# Designing a Minibinder Against a Yersinia Lytic Transglycosylase

Target, a lytic transglycosylase domain-containing protein from Yersinia: MPEIILEAIIINESGGKPDARNINKNGSHDYGLMQINTINIDPLKSQGIIKNKQALMQPCTNIEAGAYLLSQKFKKHGYSWRAVGAYHSETAHYRDKYASKIMKIVNSGPDFAQRNASLLRSTPTY
Starting binder, a 79-residue minibinder: MTVEEYIEKLERKKKEAGGDPEKFLAAVVAEGVDLLRKLAKKMTPEEKERLISLLESAAASADPDDRQSFEYYIKIIRQ

A model of the two together, with the target as the first chain:
């Protein structure tokens, strides 16, 4: 898992705040650095990644959980910007918009960020 | 999906959750709030009370965040 992709997601989701907590328009909650959603808590407990919901407020545990969820998207969509977008939404419009946001964050970083942005396959956008 | 099919699906999901409000809430979230808004407009008072009772019983044993989420859905149904 390229660390620069995870860092970009963290910046976009929480601005690096480990105690970020938000309620969504659909009534679910998002927790911590990578804004882990209510629907993912039971799968994460089943995988032994978290013991309980409160563990998501711990920085390292939250990142491990988010990396796991992103890895599932890579399995589904391939090692691609589509998978990065799917972290946010499987709906093509929102998925592709999110991928573009993360790509922009990666591309705006130091010299190494540009190399990392080219590591993932681009998704077609039409 | 009809109102009856939606309510029956959530009743089944609650049984599958085995009394765990966290698991049941995840199932409610997965069905989507837009579908709930659409169907709530078509519900009879009896259908609304049936669904509200299902959600209230889960909310009673939920932690504060999940209780807030259940109460949000109940508010949508009562509108």
């Amino acid at each position: 898992m390229p660390e620069i992709i995870l860092e970009a997601i963290i910046i976009n989701e929480s601005g690096g705040k480990p105690d970020a907590r938000n309620i969504n328009k659909n009534g679910s909650h998002d927790y911590g650095l990578m804004q882990i959603n209510t629907i993912n808590i039971d799968p994460l407990k089943s995988q032994g990644i978290i013991k309980n919901k409160q563990a998501l407020m711990q920085p390292c545990t939250n990142i491990e959980a988010g990396a796991y969820l992103l890895s599932q998207k890579f399995k589904k969509h391939g090692y691609s910007w589509r998978a990065v977008g799917a972290y946010h939404s499987e709906t093509a419009h929102y998925r592709d918009k999110y991928a573009s946001k993360i790509m922009k964050i990666v591309n705006s970083g130091p010299d190494f960020a540009q190399r990392n942005a080219s590591l993932l396959r681009s998704t077609p956008t039409y | 999906m009809t109102v009856e099919e939606y309510i029956e699906k959530l009743e089944r999901k609650k049984k599958e959750a085995g009394g765990d409000p966290e698991k049941f809430l995840a199932a409610v979230v997965a069905e989507g709030v837009d579908l709930l808004r659409k169907l709530a407009k078509k519900m009879t008072p009896e259908e609304k009370e049936r669904l509200i009772s299902l959600l209230e019983s889960a909310a009673a044993s939920a932690d504060p965040d999940d209780r807030q989420s259940f109460e949000y859905y109940i508010k949508i149904i009562r509108q």

Lytic transglycosylases cut the peptidoglycan of the bacterial cell wall. The sequence used here may be a single domain of the full protein.

The site on the target combines three kinds of surface. Strands and loops supply R21, K25, N26, G27, S28, H29 and Y31. A helix supplies T38, I39, I41, D42 and K45, and N52 and K53 lie beyond it. The patch is rich in positive charge, with a few greasy spots and one acidic residue, D42.

The starting binder meets it mainly through two helices. On helix 2, E22 pairs with target K45, while K23, L25 and V29 rest against D42, T38 and S28. On and just before helix 5, D63 and D66 pair with K53, D65 pairs with R21, and S69, Y72 and Y73 reach the 25–29 stretch.

Everything below, poses and outcomes alike, comes from a structure prediction model, not from laboratory measurement. Each design is compared with the best design so far.

## The tyrosines of helix 5

What happens when two neighboring tyrosines on binder helix 5 become smaller and more polar, as Y72H/Y73T?

Result: predicted binding is weaker, and the starting binder remains the best design so far. H72 keeps the hydrogen bond to the backbone of target K25 and stays against N26 and G27. Y73 had a hydrogen bond to the backbone of N26 and packed against it, whereas T73 only grazes that residue. The shorter side chain at 73 probably gives up useful contact, though the two mutations were not separated.

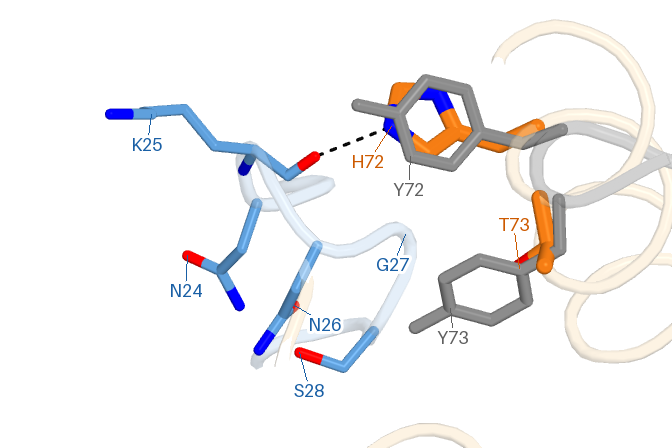
Close-up of Y72H/Y73T, with the old side chains in gray, the new ones in orange and target residues N24, K25, N26, G27 and S28 in blue. The close-ups each come from a single predicted structure, whose polar contacts are dashed; a bond that most other predictions lack is treated as absent in the text.

## Helix 2 and the start of helix 3

How does the binder respond to V29I on helix 2 together with V33P on helix 3?

Result: this is a better predicted binder and becomes the best design so far. I29 still touches target S28 and now also reaches T38, while P33 keeps V33's contact with N26. Isoleucine's extra bulk may help at this spot, but the pair shares the credit.

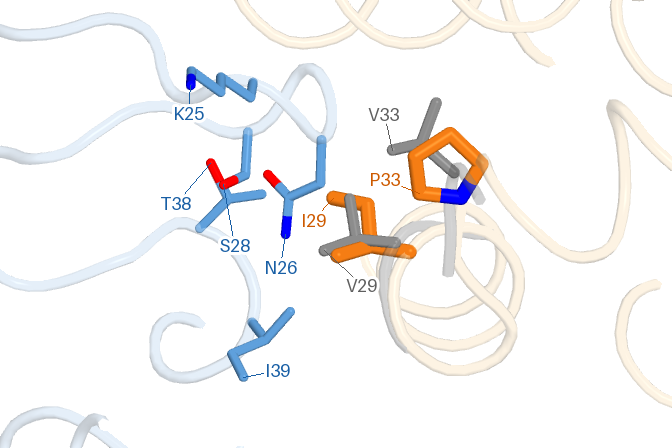
Close-up of V29I/V33P, with target residues K25, N26, S28, T38 and I39.

Next to position 29 sits a small alanine. What does a long, charged side chain do there, as A30R?

Result: predicted binding is stronger again, and A30R is carried forward. A30 had no steady contact with the target, and R30 makes a slight one with I39. Arginine's length plausibly allows that touch, but so light a contact hardly accounts for the gain.

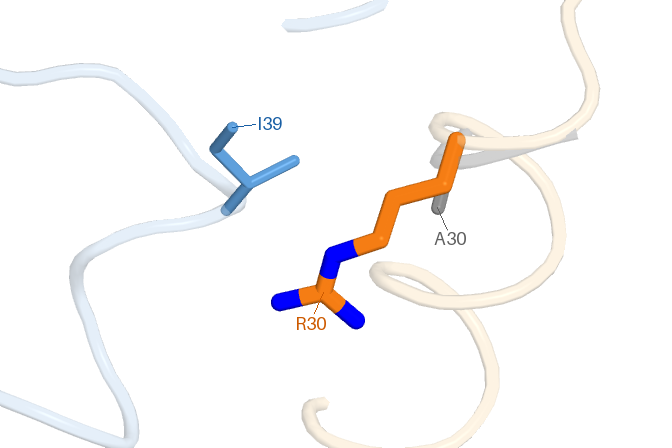
Close-up of A30R, with target residue I39.

Can position 29 carry a negative charge, as I29E?

Result: predicted binding is much weaker, and the best design so far is unchanged. I29 had rested on target S28 and T38. With E29 the model finds no dependable placement for the binder, so there are no new contacts to interpret. The likely reason is that a charged side chain is a poor substitute for a greasy one here.

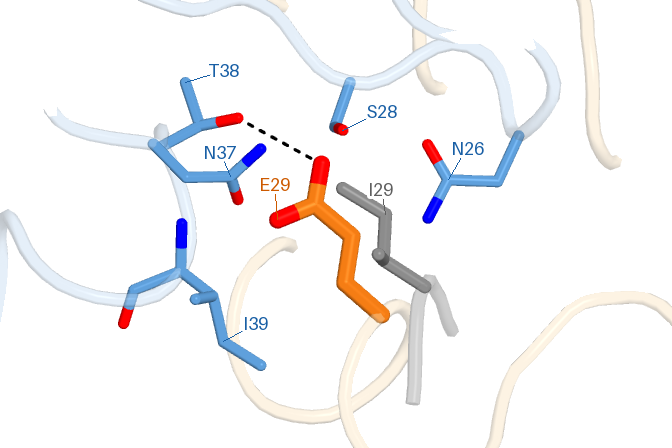
Close-up of I29E, with target residues N26, S28, N37, T38 and I39.

## Helix 1 and the outlying charges

Helix 1 carries K14. Does exchanging its charge for an aromatic ring, as K14F, matter?

Result: predicted binding is about the same, so the best design so far stays. Neither K14 nor F14 has a steady contact with the target, which fits the lack of change.

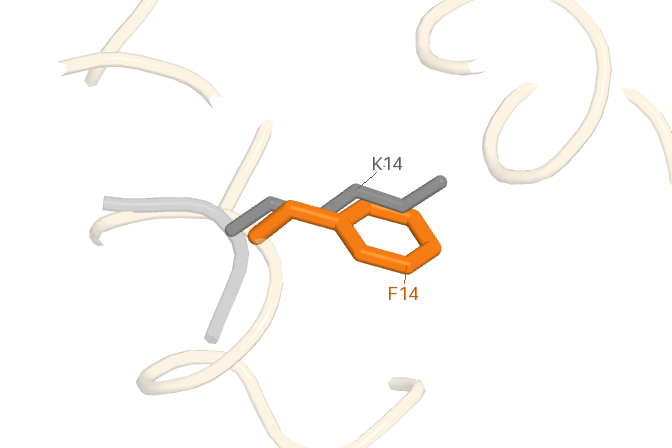
Close-up of K14F, with no target residue close enough to be drawn.

What if K14F is joined by a shorter acid on helix 2 and the loss of a charge on helix 4, as K14F/E22D/E46A?

Result: predicted binding is again level, and nothing is carried forward. Positions 14 and 46 have no steady target contact before or after. D22 keeps E22's packing on target I41 and its salt bridge with K45, and adds one with K53. Binder D20 also gains a salt bridge with K45. These extra charge pairs bring no visible benefit, and the contacts don't say why.

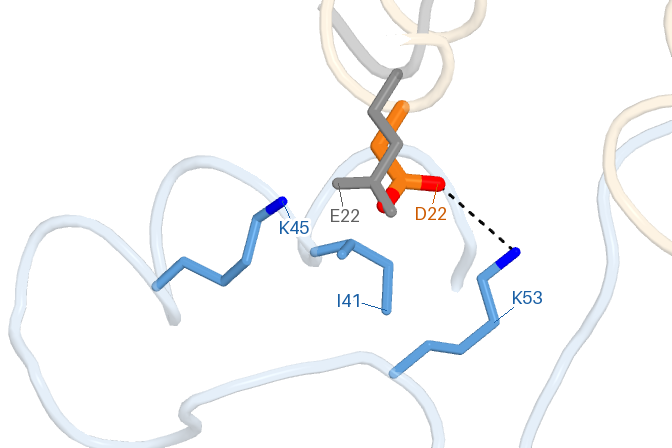
Close-up of E22D from this triple mutant, with target residues I41, K45 and K53.

And the neighboring lysine on helix 1, trimmed as K15A?

Result: there is no real change in predicted binding, and the best design so far stands. Like position 14, position 15 has no steady contact with the target in either form, so it probably lies outside the working interface.

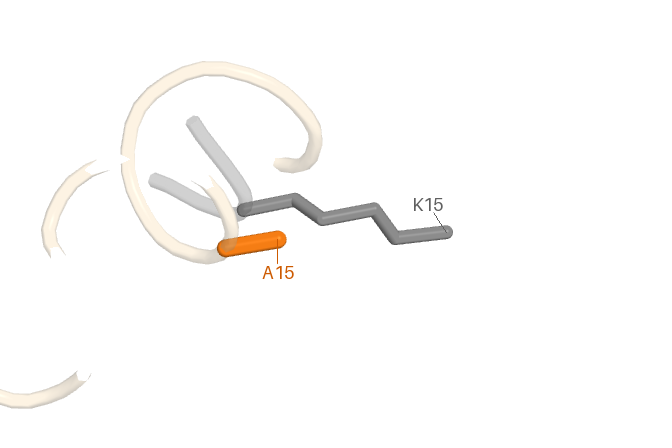
Close-up of K15A, with no target residue close enough to be drawn.

## The acids facing R21 and K53

D63 lies in the loop before helix 5, and D65 is on the helix itself. What happens if both lose their negative charge, as D63H/D65N?

Result: this is a far poorer predicted binder, and it is set aside. D63 had a salt bridge with target K53. D65 had one with R21, along with packing on H29 and Y31 and a hydrogen bond to Y31. The model no longer places the mutant with confidence. Losing negative charge opposite two basic residues is a reasonable explanation, though the share of each mutation is unknown.

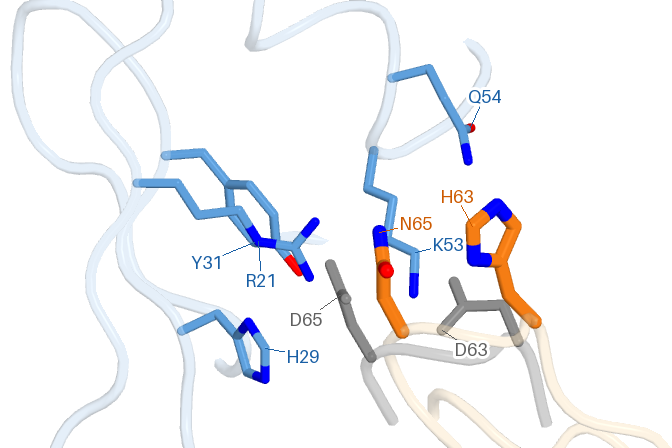
Close-up of D63H/D65N, with target residues R21, H29, Y31, K53 and Q54.

What if D65 becomes a neutral glutamine while charges also change in the loop before helix 2 and on helix 5, as D20K/D65Q/Y72D?

Result: predicted binding is much weaker, and the best design so far holds. D20 had been near target D42, an acid beside an acid. D65 held its contacts with R21, H29 and Y31, and Y72 its hydrogen bond to the backbone of K25. No trustworthy pose remains for the triple mutant. The lost charge opposite R21 may contribute, but three mutations came together.

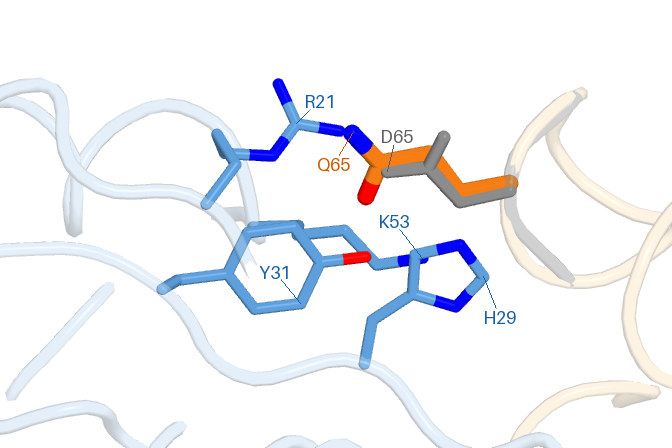
Close-up of D65Q, with the variant laid onto the earlier design's pose and target residues R21, H29, Y31 and K53.

## The face of helix 2

Three positions along helix 2 change at once in K23I/A26G/I29V. Does a greasier 23, with less bulk at 26 and 29, suit the target?

Result: predicted binding is stronger, and all three mutations are carried forward. K23 had packed on target D42, and I23 covers both D42 and K45. G26 touches T38 and I39 only lightly, where A26 had packed on I39. V29 keeps S28 and exchanges T38 for I39. Nearby, D20 now pairs with K45, and E22 gains packing on K53 and a hydrogen bond to its backbone. Removing a positive charge close to K45 may help, but the gain belongs to the trio.

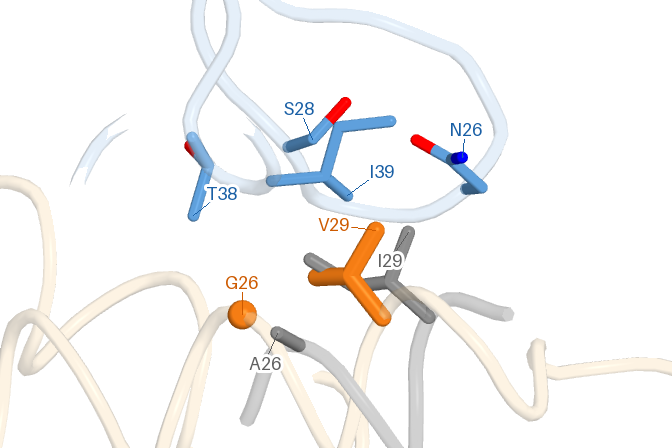
Close-up of A26G/I29V, with target residues N26, S28, T38 and I39.

How does the new arrangement take K14F/E22D/I23K, which returns lysine to position 23?

Result: predicted binding is weaker, and the best design so far is kept. K23 packs on D42 alone, without I23's contact with K45. D22 pairs with both K45 and K53 but loses E22's hydrogen bond to the K53 backbone. Y73 also loses its packing on N26. K14F made no difference by itself earlier, so suspicion falls on 22 and 23, without separating them.

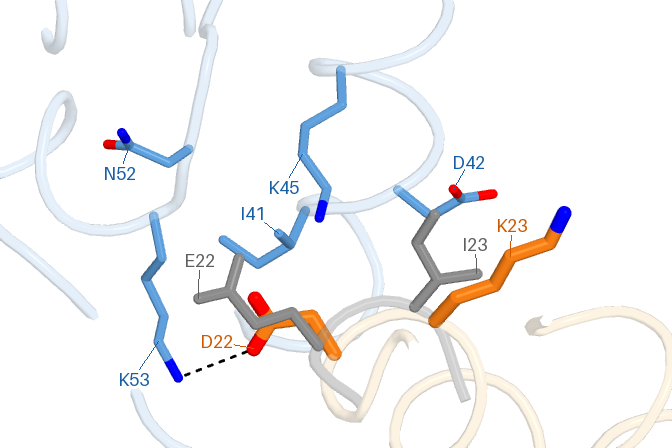
Close-up of E22D/I23K, with target residues I41, D42, K45, N52 and K53.

## E22 and its partners

Can three polar contacts be altered together, as E22S/D65E/Y72F?

Result: predicted binding is about the same, and the best design so far remains. S22 gives up the charge pair with target K45 and the contacts with K53, packing on I41 instead. E65 preserves the salt bridge with R21, as its unchanged charge would suggest, but not the hydrogen bond to Y31. F72 loses the hydrogen bond to the K25 backbone yet still packs on N26 and G27. Losses and gains may be offsetting one another here.

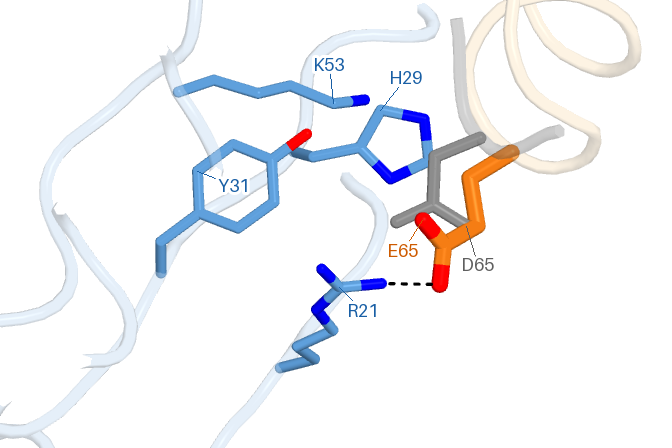
Close-up of D65E, with target residues R21, H29, Y31 and K53.

What if greasy side chains replace both E22 and Y73, as E22V/Y73L?

Result: this is a much poorer predicted binder, and it goes no further. The binder shifts on the target, and V22 ends up against K101 and I105. L73 has no steady contact, so the hydrogen bond and packing at N26 are gone, as are D20's salt bridge with K45 and L25's packing on T38. Valine cannot replace E22's charge opposite K45, a likely part of the problem, but the pair leaves the blame shared.

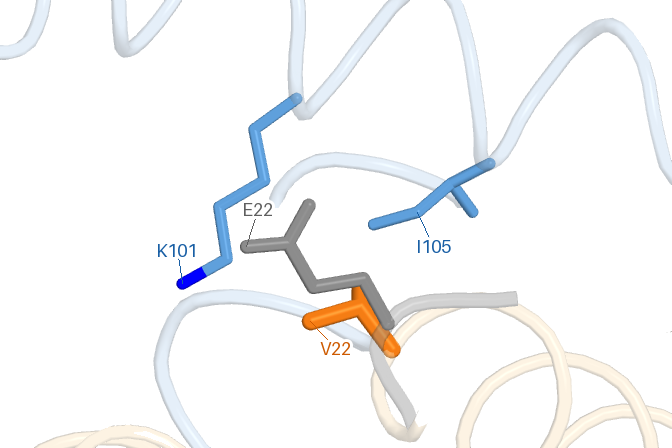
Close-up of E22V, with the old binder laid onto the new pose and target residues K101 and I105.

E22D has so far appeared only in company. What does it do alone?

Result: predicted binding is weaker, and E22 stays. D22 forms a salt bridge with target K53 and packs on I41 and K53, but it loses the one with K45 and the hydrogen bond to the K53 backbone. The charge is the same, so aspartate's shorter reach is the probable cause.

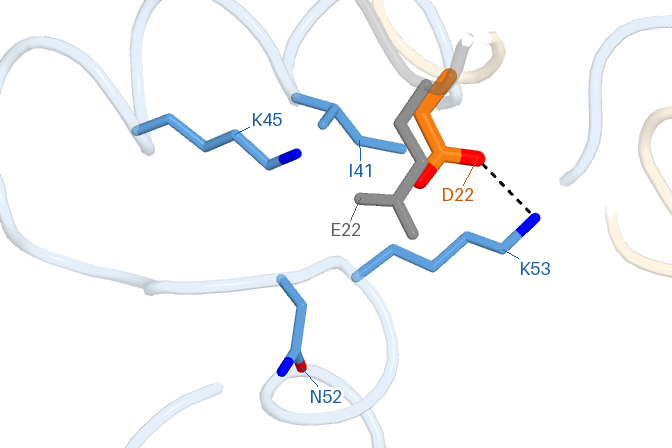
Close-up of E22D on its own, with target residues I41, K45, N52 and K53.

## Positions 72, 29 and 73

Does position 72 need its aromatic ring and hydroxyl, or will a leucine do, as Y72L?

Result: predicted binding is stronger, and Y72L joins the best design so far. This is surprising from position 72 alone: the hydrogen bond to the K25 backbone disappears, and L72 only brushes K25, N26 and G27. Elsewhere, V29 now packs on N26 and G27, and S69 packs on G27. The smaller side chain may let these neighbors settle closer, though that is only an inference.

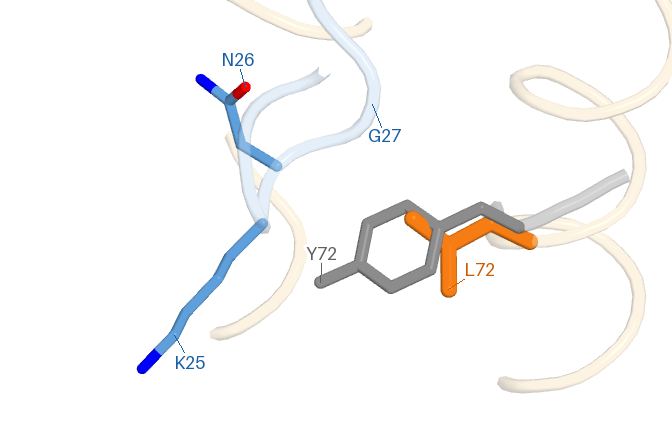
Close-up of Y72L, with target residues K25, N26 and G27.

With leucine at 72, how do a longer acid at 20 and a return to isoleucine at 29 fare, as D20E/V29I?

Result: predicted binding is weaker, and neither mutation is kept. E20 retains the salt bridge with target K45. I29 holds S28 and gains T38 and I39, but loses N26 and G27, while S69 loses its hydrogen bond to H29. Isoleucine's larger size may suit this version of the interface less well, but D20E could also contribute.

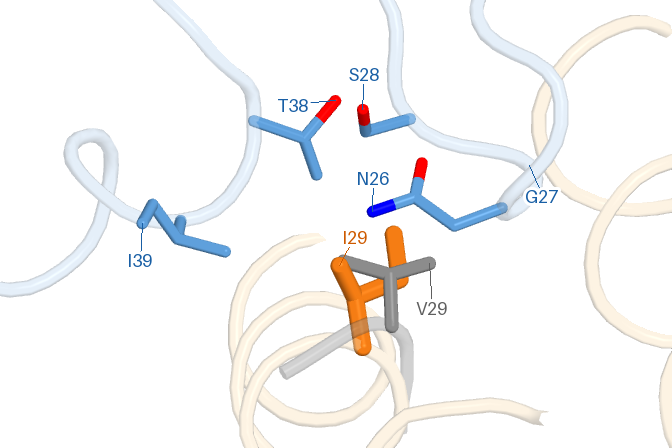
Close-up of V29I, with target residues N26, G27, S28, T38 and I39.

What about a polar ring at 72 beside a larger one at 73, as L72H/Y73W?

Result: predicted binding is far weaker, and the best design so far is unchanged. Y73 had both packed on N26 and hydrogen-bonded to its backbone. The model offers no reliable pose for the mutant, so those contacts can't be traced. Tryptophan's bulk may be hard to fit, but histidine changed alongside it.

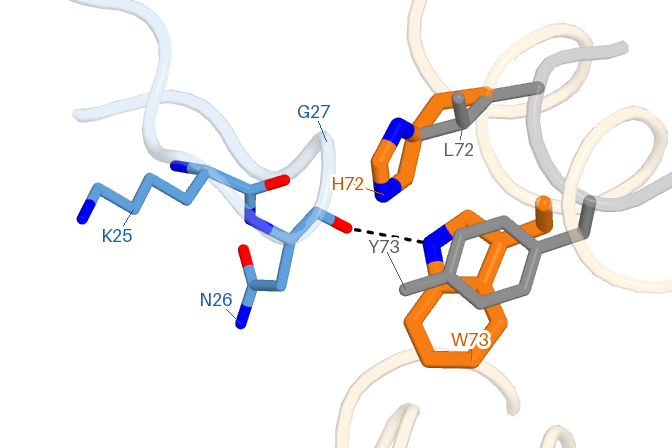
Close-up of L72H/Y73W, with target residues K25, N26 and G27.

## What this target wants from a binder

The overall best is the design completed by Y72L. It differs from the start by K23I, A26G, A30R, V33P and Y72L, with valine back at 29, and its predicted binding is much stronger than the starting binder's.

Final binder: MTVEEYIEKLERKKKEAGGDPEIFLGAVVREGPDLLRKLAKKMTPEEKERLISLLESAAASADPDDRQSFELYIKIIRQ

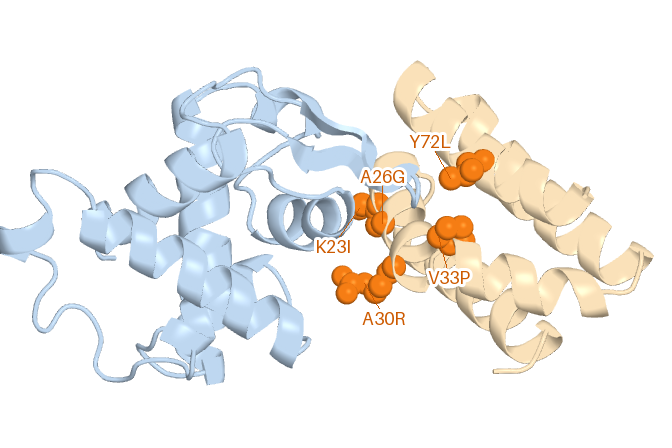
The whole final complex, with the target in pale blue, the binder in pale orange and the side chains that differ from the start as orange spheres.

The predictions favor acids opposite the target's basic residues. D65 faces R21: glutamate is tolerated there within a level triple mutant, while neutral replacements appear only in designs that fail badly. D63 and D66 face K53, and D20 and E22 face K45. At 22, glutamate beats aspartate in the later design, although aspartate and serine each appear in combinations that come out level.

Along helix 2, the predictions favor a modest greasy side chain at 29. Valine and isoleucine both appear in improved designs, and glutamate fails alone. Isoleucine at 23 also looks favorable, though it was never isolated. Arginine at 30 helps by itself, for reasons the contacts only partly show.

On helix 5, leucine is favored at 72, while histidine and aspartate appear only in losing combinations. Y73 is best left alone: threonine, leucine and tryptophan all coincide with weaker predicted binding, though always beside another mutation. Positions 14 and 15 offer little to gain from the changes tried.

What to avoid, then, is removing negative charge opposite R21 and K53, placing a charge at 29, or disturbing Y73's hold on N26. A lost hydrogen bond is not always a loss overall, as Y72L shows.